A tryptophan, set in a loop just ahead of an asparagine and an aspartate, marks the binding site on the target, a putative lipoprotein from Bosea. The sequence used may be a single domain of that protein.

Target sequence: MKTPVLTGFALLAIVLGGCNTVERRQTKMNTSVVAASMAMYTQGSCWAWETPEVSVATPPSHGRVTHALVKRQIHEPGSKCHGQPVEARVSTYTPNPGFRGQDKFSLNYQGIWNDAGARMSMGKEIVVDVQ

Starting 93-residue minibinder: QLKYYYPGLYAELSPDGKSARITLRMYGMNEKEVRDLFKKNKELKNLPLKAIKKTKKYITFEVIIKKKDAEKIFSKIAKTVAYYFKAEFKELN

Predicted starting complex, target first:
């Protein structure tokens, strides 16, 4: 086997923008809710090159999205990383005053997966039910 | 002939072509942890790893080996450290 690990990893540095997930959240009228909390780290040493950057790809129609850097604990039972702190990009949805119903928006994350600066993207669609 | 393999693992052929220098940079690990990782592999446990740089973020090792062994040893190192080089997106609750 030639040195396929590094060659294969280099090829995998190509952005795969089609890997979207859909998440559902629920809140009450006039009440903010955490919509997403994203980190990026290695499995072997729990090392993070940087906290993922986030942008709003499709904005909500009936609310606002804000972002903050927050320290969280990793919750992965059985992993070496379980219980270790990590910095996350937290996105919070706030419905417009008085709004009730369904809203949705999408986020695009960008992160560095290795020390060569190779970047990856991940998309996430959020649906919020405001009751 | 020089070989470059990212992230933080690469080999350089000596000017006379008789040896190779393999450089390994490991983030989020101390010297003991890296040496313990290598000790678990019979073929790597006796490699003369020389720590050449230590920072708060990473430790860098160097090993000089004969050209004839370089590709095999490089591949075994790469296989051993692979899960320490790849970060993944993780959603936290």
């Amino acid at each position: 086997m030639k040195t396929p690990v590094l060659t294969g990893f280099a090829l995998l540095a190509i952005v795969l923008g089609g890997c979207n997930t859909v998440e559902r959240r629920q809140t009450k009228m006039n009440t903010s809710v955490v919509a997403a909390s994203m980190a990026m780290y290695t499995q072997g040493s729990c090392w993070a090159w940087e906290t993922p950057e986030v942008s709003v790809a499709t904005p909500p129609s009936h609310g606002r999205v804000t972002h903050a850097l927050v320290k969280r604990q990793i919750h992965e039972p059985g992993s070496k990383c379980h219980g270790q702190p990590v910095e996350a990009r937290v996105s919070t949805y706030t419905p417009n005053p008085g709004f009730r119903g369904q809203d949705k928006f999408s986020l695009n994350y960008q992160g560095i997966w290795n020390d060569a600066g190779a970047r990856m993207s991940m998309g996430k669609e959020i649906v919020v039910d405001v009751q | 002939q020089l070989k470059y393999y990212y992230p933080g693992l690469y080999a350089e052929l000596s000017p006379d072509g008789k040896s190779a220098r393999i450089t390994l940079r490991m983030y989020g690990m101390n010297e003991k942890e890296v040496r313990d990782l290598f000790k678990k592999n019979k073929e790597l446990k006796n490699l003369p790893l020389k720590a050449i740089k230590k920072t708060k973020k990473y430790i860098t090792f160097e090993v000089i080996i004969k050209k004839k062994d370089a590709e095999k040893i490089f591949s075994k190192i790469a296989k051993t450290v692979a899960y320490y080089f790849k970060a993944e997106f993780k959603e936290l609750n």

All structures and binding effects here came from prediction, not from laboratory tests. A script chose the mutations, all in the binder, and each trial was built on and compared with the best design so far.

## Trial 1: Y27V

Binder Tyr27 lay against target Trp47, Trp49 and Asp115 and hydrogen-bonded to target Ser45 through a backbone group. The predicted consequence of Y27V was weakened binding. The variant could not be placed reliably on the target, probably because valine is too short to replace an aromatic ring beside the tryptophans.

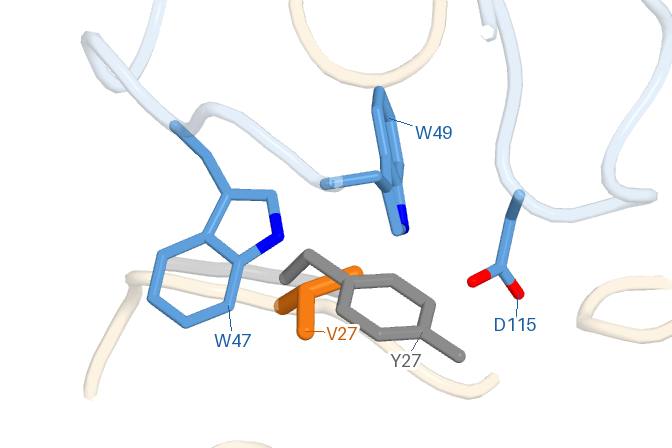
Y27V near target Trp47, Trp49 and Asp115, with the old side chain gray, the new one orange and target residues blue. These views use one predicted model apiece and draw its polar contacts as dashes; the text follows the consensus of the predictions, so the two can differ.

## Trial 2: S75K

Ser75, in the binder's second helix, had no consistent contact with the target. The S75K variant was expected to bind on par with the best design so far and was not kept. Lysine also stayed clear of the interface. A salt bridge from binder Arg25 to target Asp115 disappeared without evident cost.

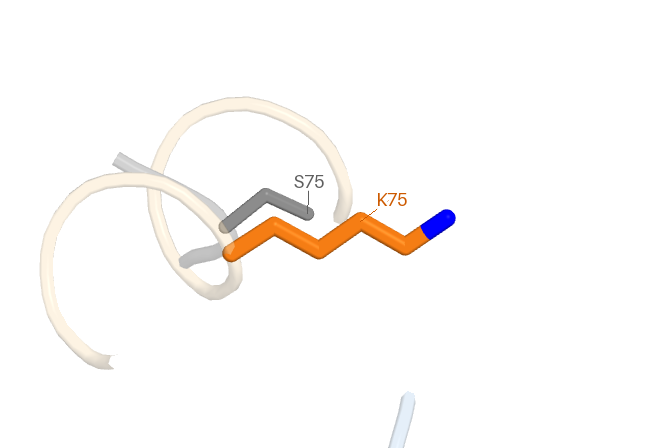
S75K, with the old binder laid onto the new pose and no target residue close enough to draw.

## Trial 3: R25E+M29Q+S75E+A87H

In the binder, Arg25 paired with target Asp115, Met29 grazed target Ser45, and Ser75 made no lasting contact. Ala87 nestled among target Met40, Tyr41, Thr42 and Trp113, sharing a backbone hydrogen bond with the last. Predicted binding moved sharply downward, and no dependable complex emerged. Histidine may have crowded the alanine's niche, and glutamate may have repelled Asp115, but the effects were not separated.

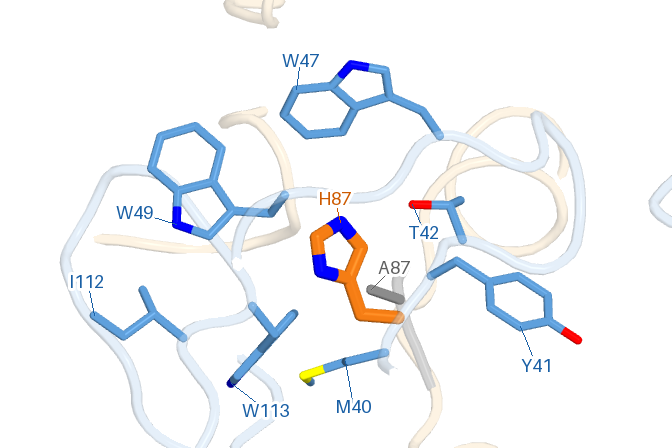
A87H among target Met40, Tyr41, Thr42, Trp47, Trp49, Ile112 and Trp113.

## Trial 4: L9M+Y27K+K90Q

Binder Leu9 was outside the interface, while Tyr27 met the target's Trp47 and Trp49. Binder Lys90 paired its backbone with target Ala39, lay along Tyr41 and formed a salt bridge with Glu76. The modelled consequence was greatly weakened binding, with the binder's position uncertain. Losing the ring at 27 could have contributed, as in trial 1, as could losing the charge at 90.

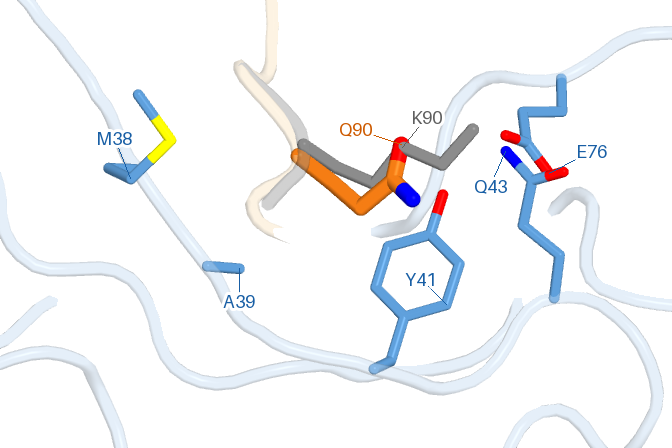
K90Q near target Met38, Ala39, Tyr41, Gln43 and Glu76.

## Trial 5: K57R+F85L+A87D

Binder Lys57 rested on target Trp47, Phe85 brushed target Thr42, Trp49, Trp113 and Asn114, and Ala87 filled its niche beside Trp113. This variant was expected to bind much more weakly than the best design so far. No trustworthy arrangement was found. Aspartate, like histidine, is larger and more polar than alanine and may have fitted poorly, although it was not tested alone.

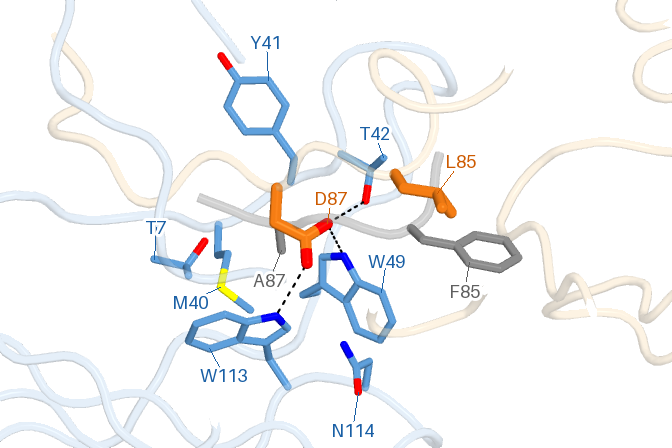
A87D and F85L near target Met40, Tyr41, Thr42, Trp49, Trp113 and Asn114.

## Trial 6: Y5H+Y6I+F89W

Binder Tyr5 only skimmed target Thr7, and Tyr6 had no regular partner. Binder Phe89 occupied a largely hydrophobic pocket whose lining included target Met38, Met40, Pro52, Tyr109, Met120 and Met122. The direction of predicted binding was steeply downward, leaving no credible complex. Tryptophan may have been too bulky for the pocket, though the other mutations could have played a part.

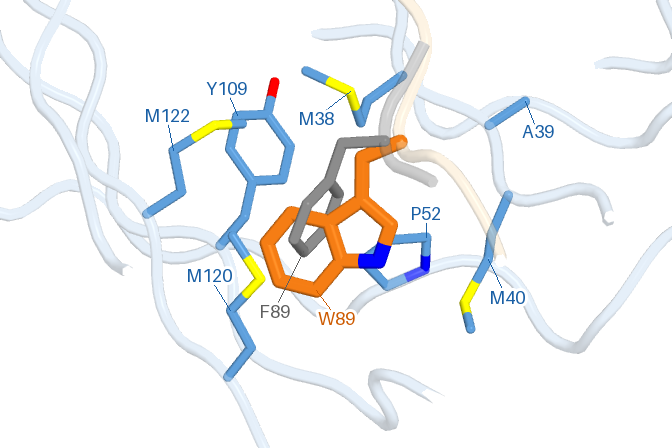
F89W among target Met38, Ala39, Met40, Pro52, Tyr109, Met120 and Met122.

## Trial 7: S75K+K79E+F85T+K86I

Binder Ser75 and Lys79 had no stable target contacts, Phe85 lightly met the loops around target Trp113, and Lys86 lay against that tryptophan. The predicted consequence was greatly strengthened binding, and all four mutations were carried forward.

Ile86 kept the Trp113 contact, Thr85 remained marginal, and positions 75 and 79 stayed clear. Hydrogen bonds appeared from binder Tyr27, Tyr84 and Asn93 to target Asp115, Ser45 and Arg72, respectively, while one from binder Gly8 to Asp115 vanished. Nonpolar isoleucine plausibly suited the indole ring better than lysine, but only S75K had been tested alone, with little effect.

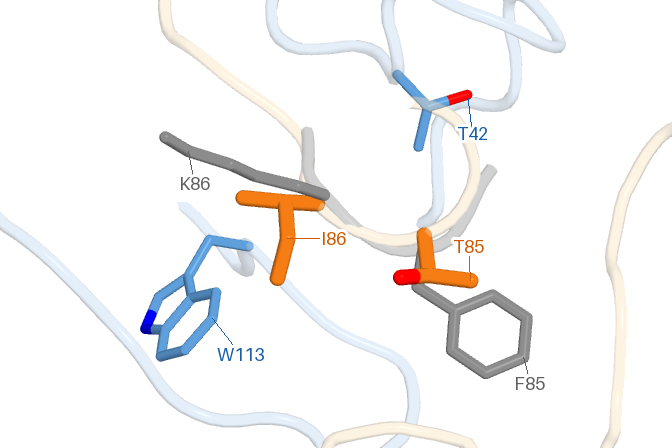
K86I and F85T beside target Thr42 and Trp113.

## Trial 8: K56S+T85Q+I86S+E91Q

Binder Lys56 lacked a steady partner, Thr85 was peripheral, and Ile86 leaned on target Trp113. Binder Glu91 formed salt bridges with target Arg25 and Lys124 and touched Met38, though it lay near the like-charged Glu23. The variant was expected to bind far more weakly than the best design so far.

The binder shifted. Ser86 gave up Trp113 for a backbone hydrogen bond to target Thr42, and Gln91 retained Met38 but had only a hydrogen bond to Lys124 in place of the salt bridges. Both losses were plausible causes.

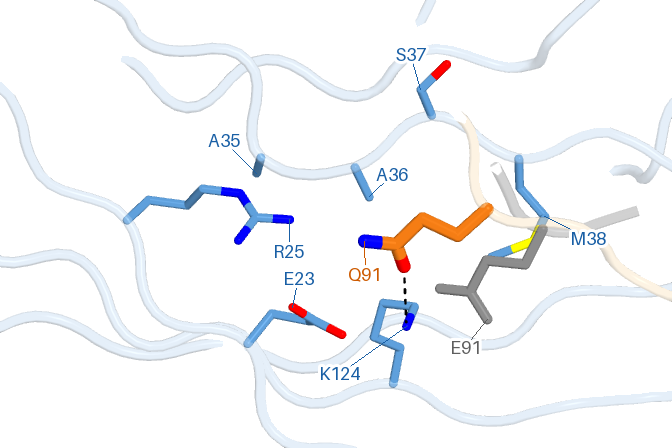
E91Q near target Glu23, Arg25, Ser37, Met38 and Lys124.

## Trial 9: G8Y+F89Y+K90V

Binder Gly8 just reached target Asp115, Phe89 filled the methionine-lined pocket, and Lys90 contacted target Ala39, Tyr41, Gln43 and Glu76. Computed binding fell steeply, and the complex was left undefined. Burying a hydroxyl at 89, losing the salt bridge at 90 or adding bulk at 8 could each have been responsible.

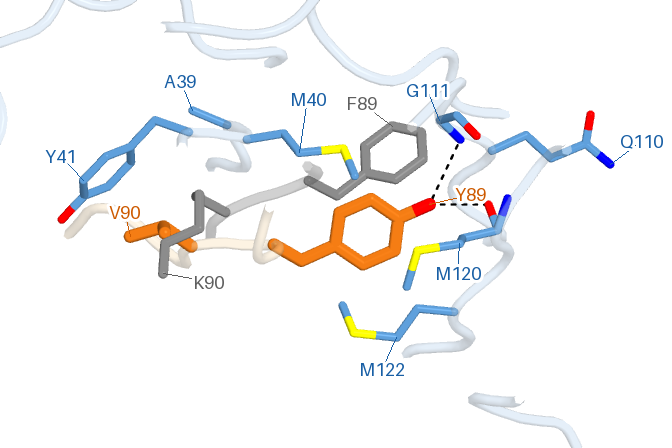
F89Y and K90V near target Ala39, Met40, Tyr41, Met120 and Met122.

## Trial 10: Y4F

Tyr4, in the binder's first strand, made no persistent target contact. The predicted consequence of Y4F was preserved binding, and it was not adopted. Phenylalanine gained no partner, suggesting that the hydroxyl mattered little. Binder Gly8 recovered its hydrogen bond to target Asp115, while those gained by Tyr27 and Tyr84 in trial 7 lapsed.

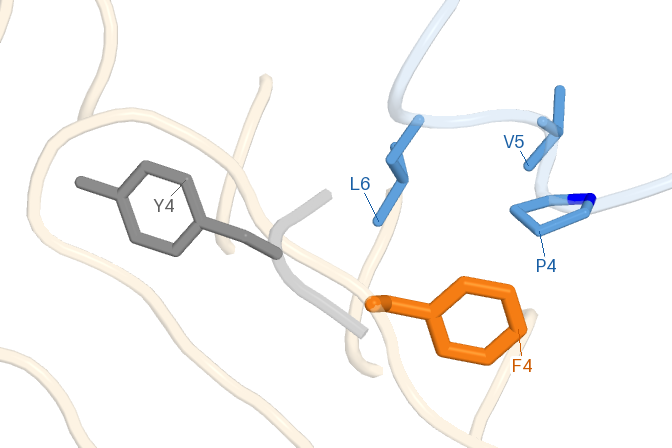
Y4F near target Pro4, Val5 and Leu6, with the old binder laid onto the new pose.

## Trial 11: Y27N+Y83T+F89K

Binder Tyr27 lay against target Trp47 and Trp49 and hydrogen-bonded to Ser45 and Asp115. Binder Tyr83 rested on target Gln43 and Gly44, with a backbone bond to the latter, and Phe89 sat in its pocket. The variant was expected to bind much more weakly than the best design so far and had no reliable placement. Losing three interface rings while offering a charge to a nonpolar pocket was probably too costly.

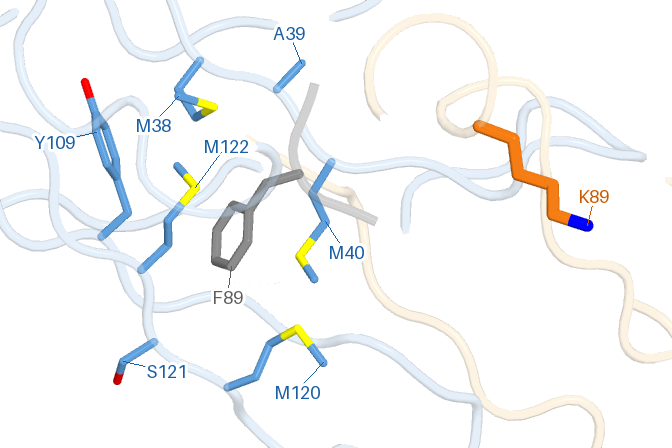
F89K among target Met38, Met40, Tyr109, Met120 and Met122, with the variant laid onto the earlier design's pose.

## Trial 12: Y27N+F89W+K90N

Binder Tyr27, Phe89 and Lys90 engaged the target's Trp47 and Trp49, its pocket and its Glu76, respectively. Predicted binding went sharply downward, with no convincing complex. The result fitted earlier substitutions at these positions but could not be assigned to any one.

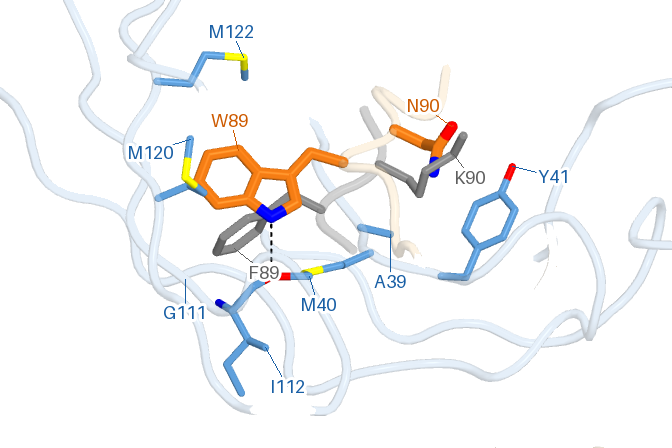
F89W and K90N near target Ala39, Met40, Tyr41, Met120 and Met122.

## Trial 13: P7L

Pro7, in a binder loop, lay against target Asn114. The modelled consequence of P7L was essentially unchanged binding, and proline was retained. The binder shifted, with Leu7 touching target Asp115 and Ala116 and making a backbone hydrogen bond to Asp115. Binder Tyr5 and Tyr6 also gained contacts, but Tyr27 and Tyr83 lost hydrogen bonds, so the changes may have cancelled out.

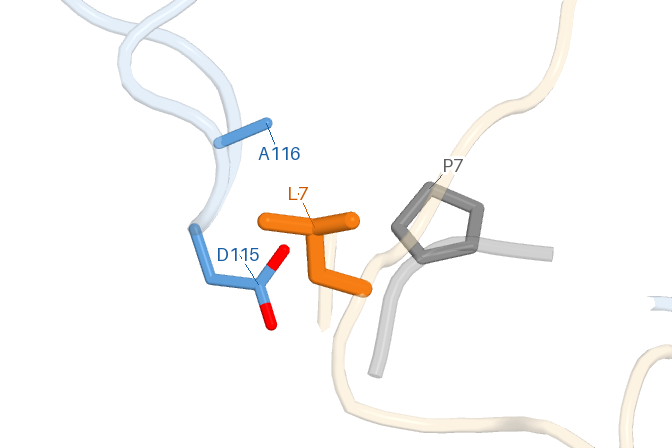
P7L beside target Asp115 and Ala116, with the old binder laid onto the new pose.

## Trial 14: F89A

Binder Phe89 reached into the pocket between target Met38, Met40, Tyr109, Met120 and Met122. The F89A variant was expected to bind far more weakly than the best design so far. Alanine only grazed the pocket, the binder moved, and binder Tyr27, Met29 and Tyr84 lost interactions with target Ser45. This single mutation suggested that the ring both filled the cavity and held the wider interface in register.

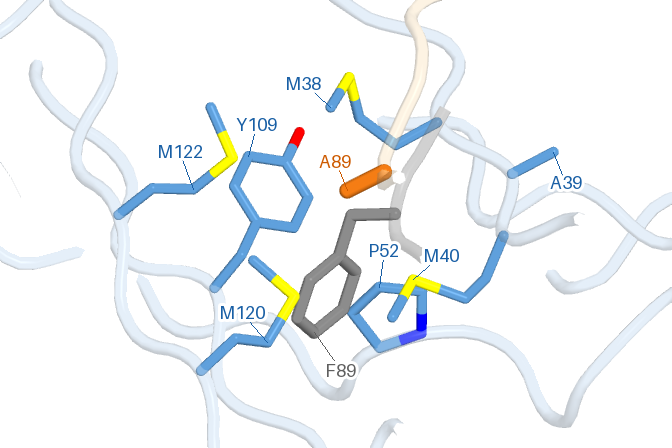
F89A among target Met38, Ala39, Met40, Pro52, Tyr109, Met120 and Met122.

## Trial 15: Y83K+Y84H+I86A+E91Q

Binder Tyr83 and Tyr84 gripped the target loop from Gln43 to Ser45, Ile86 touched target Trp113, and Glu91 paired with target Arg25 and Lys124. The computed direction of binding was strongly downward, and the binder's placement was doubtful. As in trial 8, a smaller residue at 86 came with lost charge at 91, and the tyrosine replacements may have added to the cost.

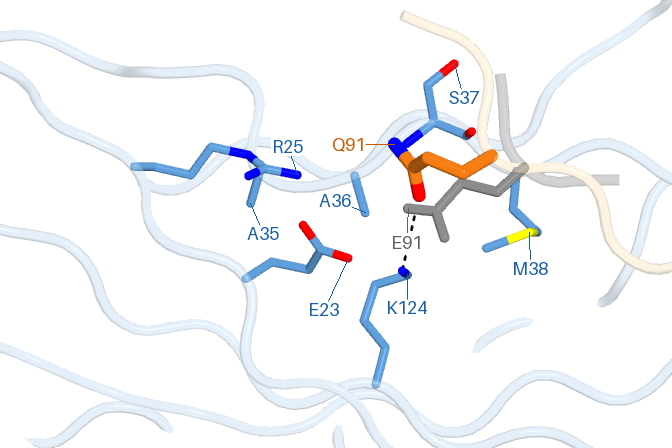
E91Q near target Glu23, Arg25, Ser37, Met38 and Lys124.

## Trial 16: Y6F

Binder Tyr6 had no sustained contact with the target. The predicted consequence of Y6F was strengthened binding, and the mutation was carried forward. Phe6 likewise found no partner, while target Asp115 exchanged its hydrogen bond with binder Tyr27 for one with Gly8. These contacts did not explain the gain.

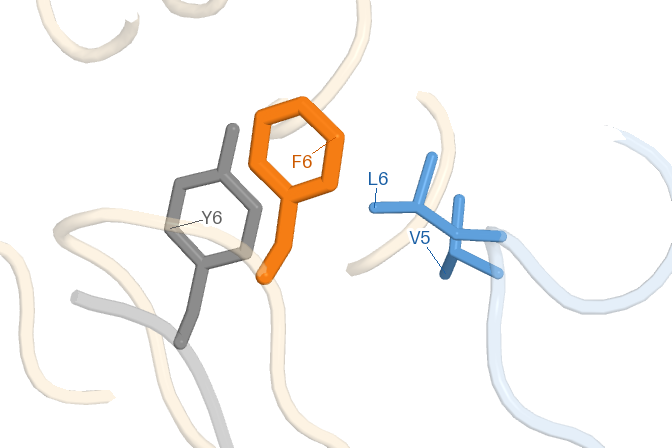
Y6F near target Val5 and Leu6.

## Trial 17: Y4F+Y10I+R21K

Tyr4, Tyr10 and Arg21 lay in binder strands without steady target contacts. The variant was expected to bind more strongly than the best design so far, and all three mutations were kept. None engaged the target consistently, but binder Tyr5 gained a hydrogen bond to target Asp115. An indirect adjustment of the binder's sheet was possible. Y4F alone had earlier been neutral, and no single mutation could be credited.

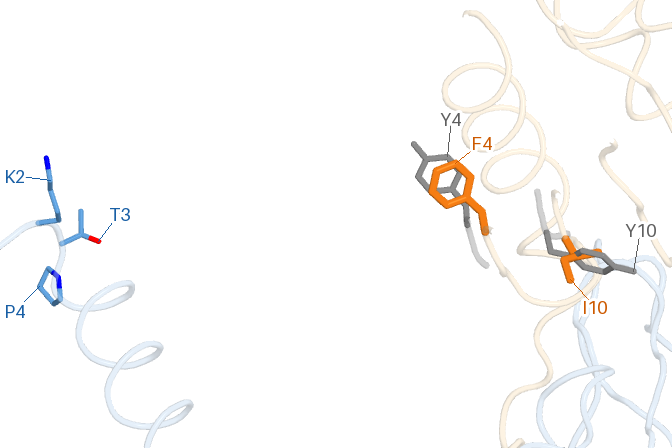
Y4F and Y10I near target Lys2, Thr3 and Pro4.

## Trial 18: L92I

Binder Leu92 shared a backbone hydrogen bond with target Ser37 and touched Ala39 and Arg72. Predicted binding moved in neither direction with L92I, which was not adopted. Isoleucine kept those contacts, bonded further to Ser37 and reached target Val86 and Ala88, while binder Glu91 lost touch with target Met38. Either branched nonpolar residue appeared adequate.

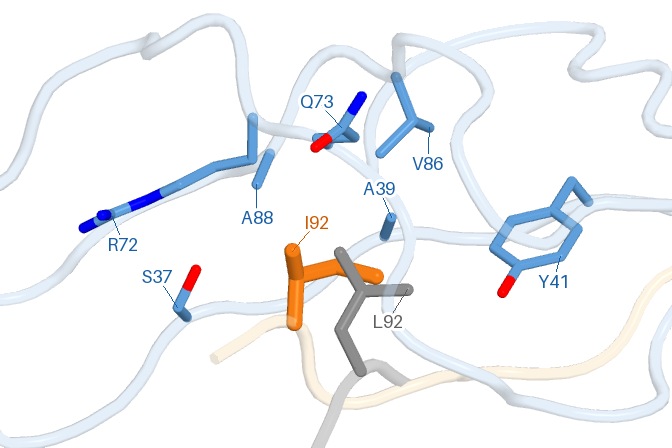
L92I near target Ser37, Ala39, Arg72, Val86 and Ala88.

## The final design and what the target favored

The best design overall came from trial 17 and carried Y4F+Y6F+Y10I+R21K+S75K+K79E+F85T+K86I. It was predicted to bind far more strongly than the starting design, through a confidently modelled interface.

Final sequence: QLKFYFPGLIAELSPDGKSAKITLRMYGMNEKEVRDLFKKNKELKNLPLKAIKKTKKYITFEVIIKKKDAEKIFKKIAETVAYYTIAEFKELN

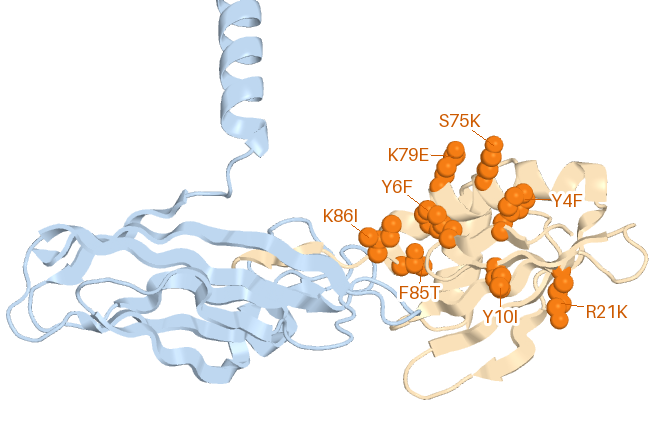
The final complex, with the target pale blue, the binder pale orange and side chains differing from the start as orange spheres.

The predictions favored a binder strand that paired, through the backbones of Glu88, Lys90 and Leu92, with target Tyr41, Ala39 and Ser37. Single mutations supported two aromatic anchors in the binder: Phe89 in the methionine-lined pocket and Tyr27 against target Trp47 and Trp49. Leucine or isoleucine served at 92.

Evidence from combined mutations was less certain. It favored a small alanine at binder position 87 and nonpolar isoleucine at 86 beside target Trp113, along with Lys90 facing target Glu76 and Glu91 facing target Arg25 and Lys124. It also supported keeping binder Tyr83 and Tyr84 on the target loop around Gly44. Target Asp115 accepted varying partners, and some gains arose at positions without steady target contact.

The predictions argued most clearly against shrinking either aromatic anchor. More tentatively, they disfavored a larger or more polar residue at 89, bulk or charge at 87, a small residue at 86, and loss of charge at 90 or 91.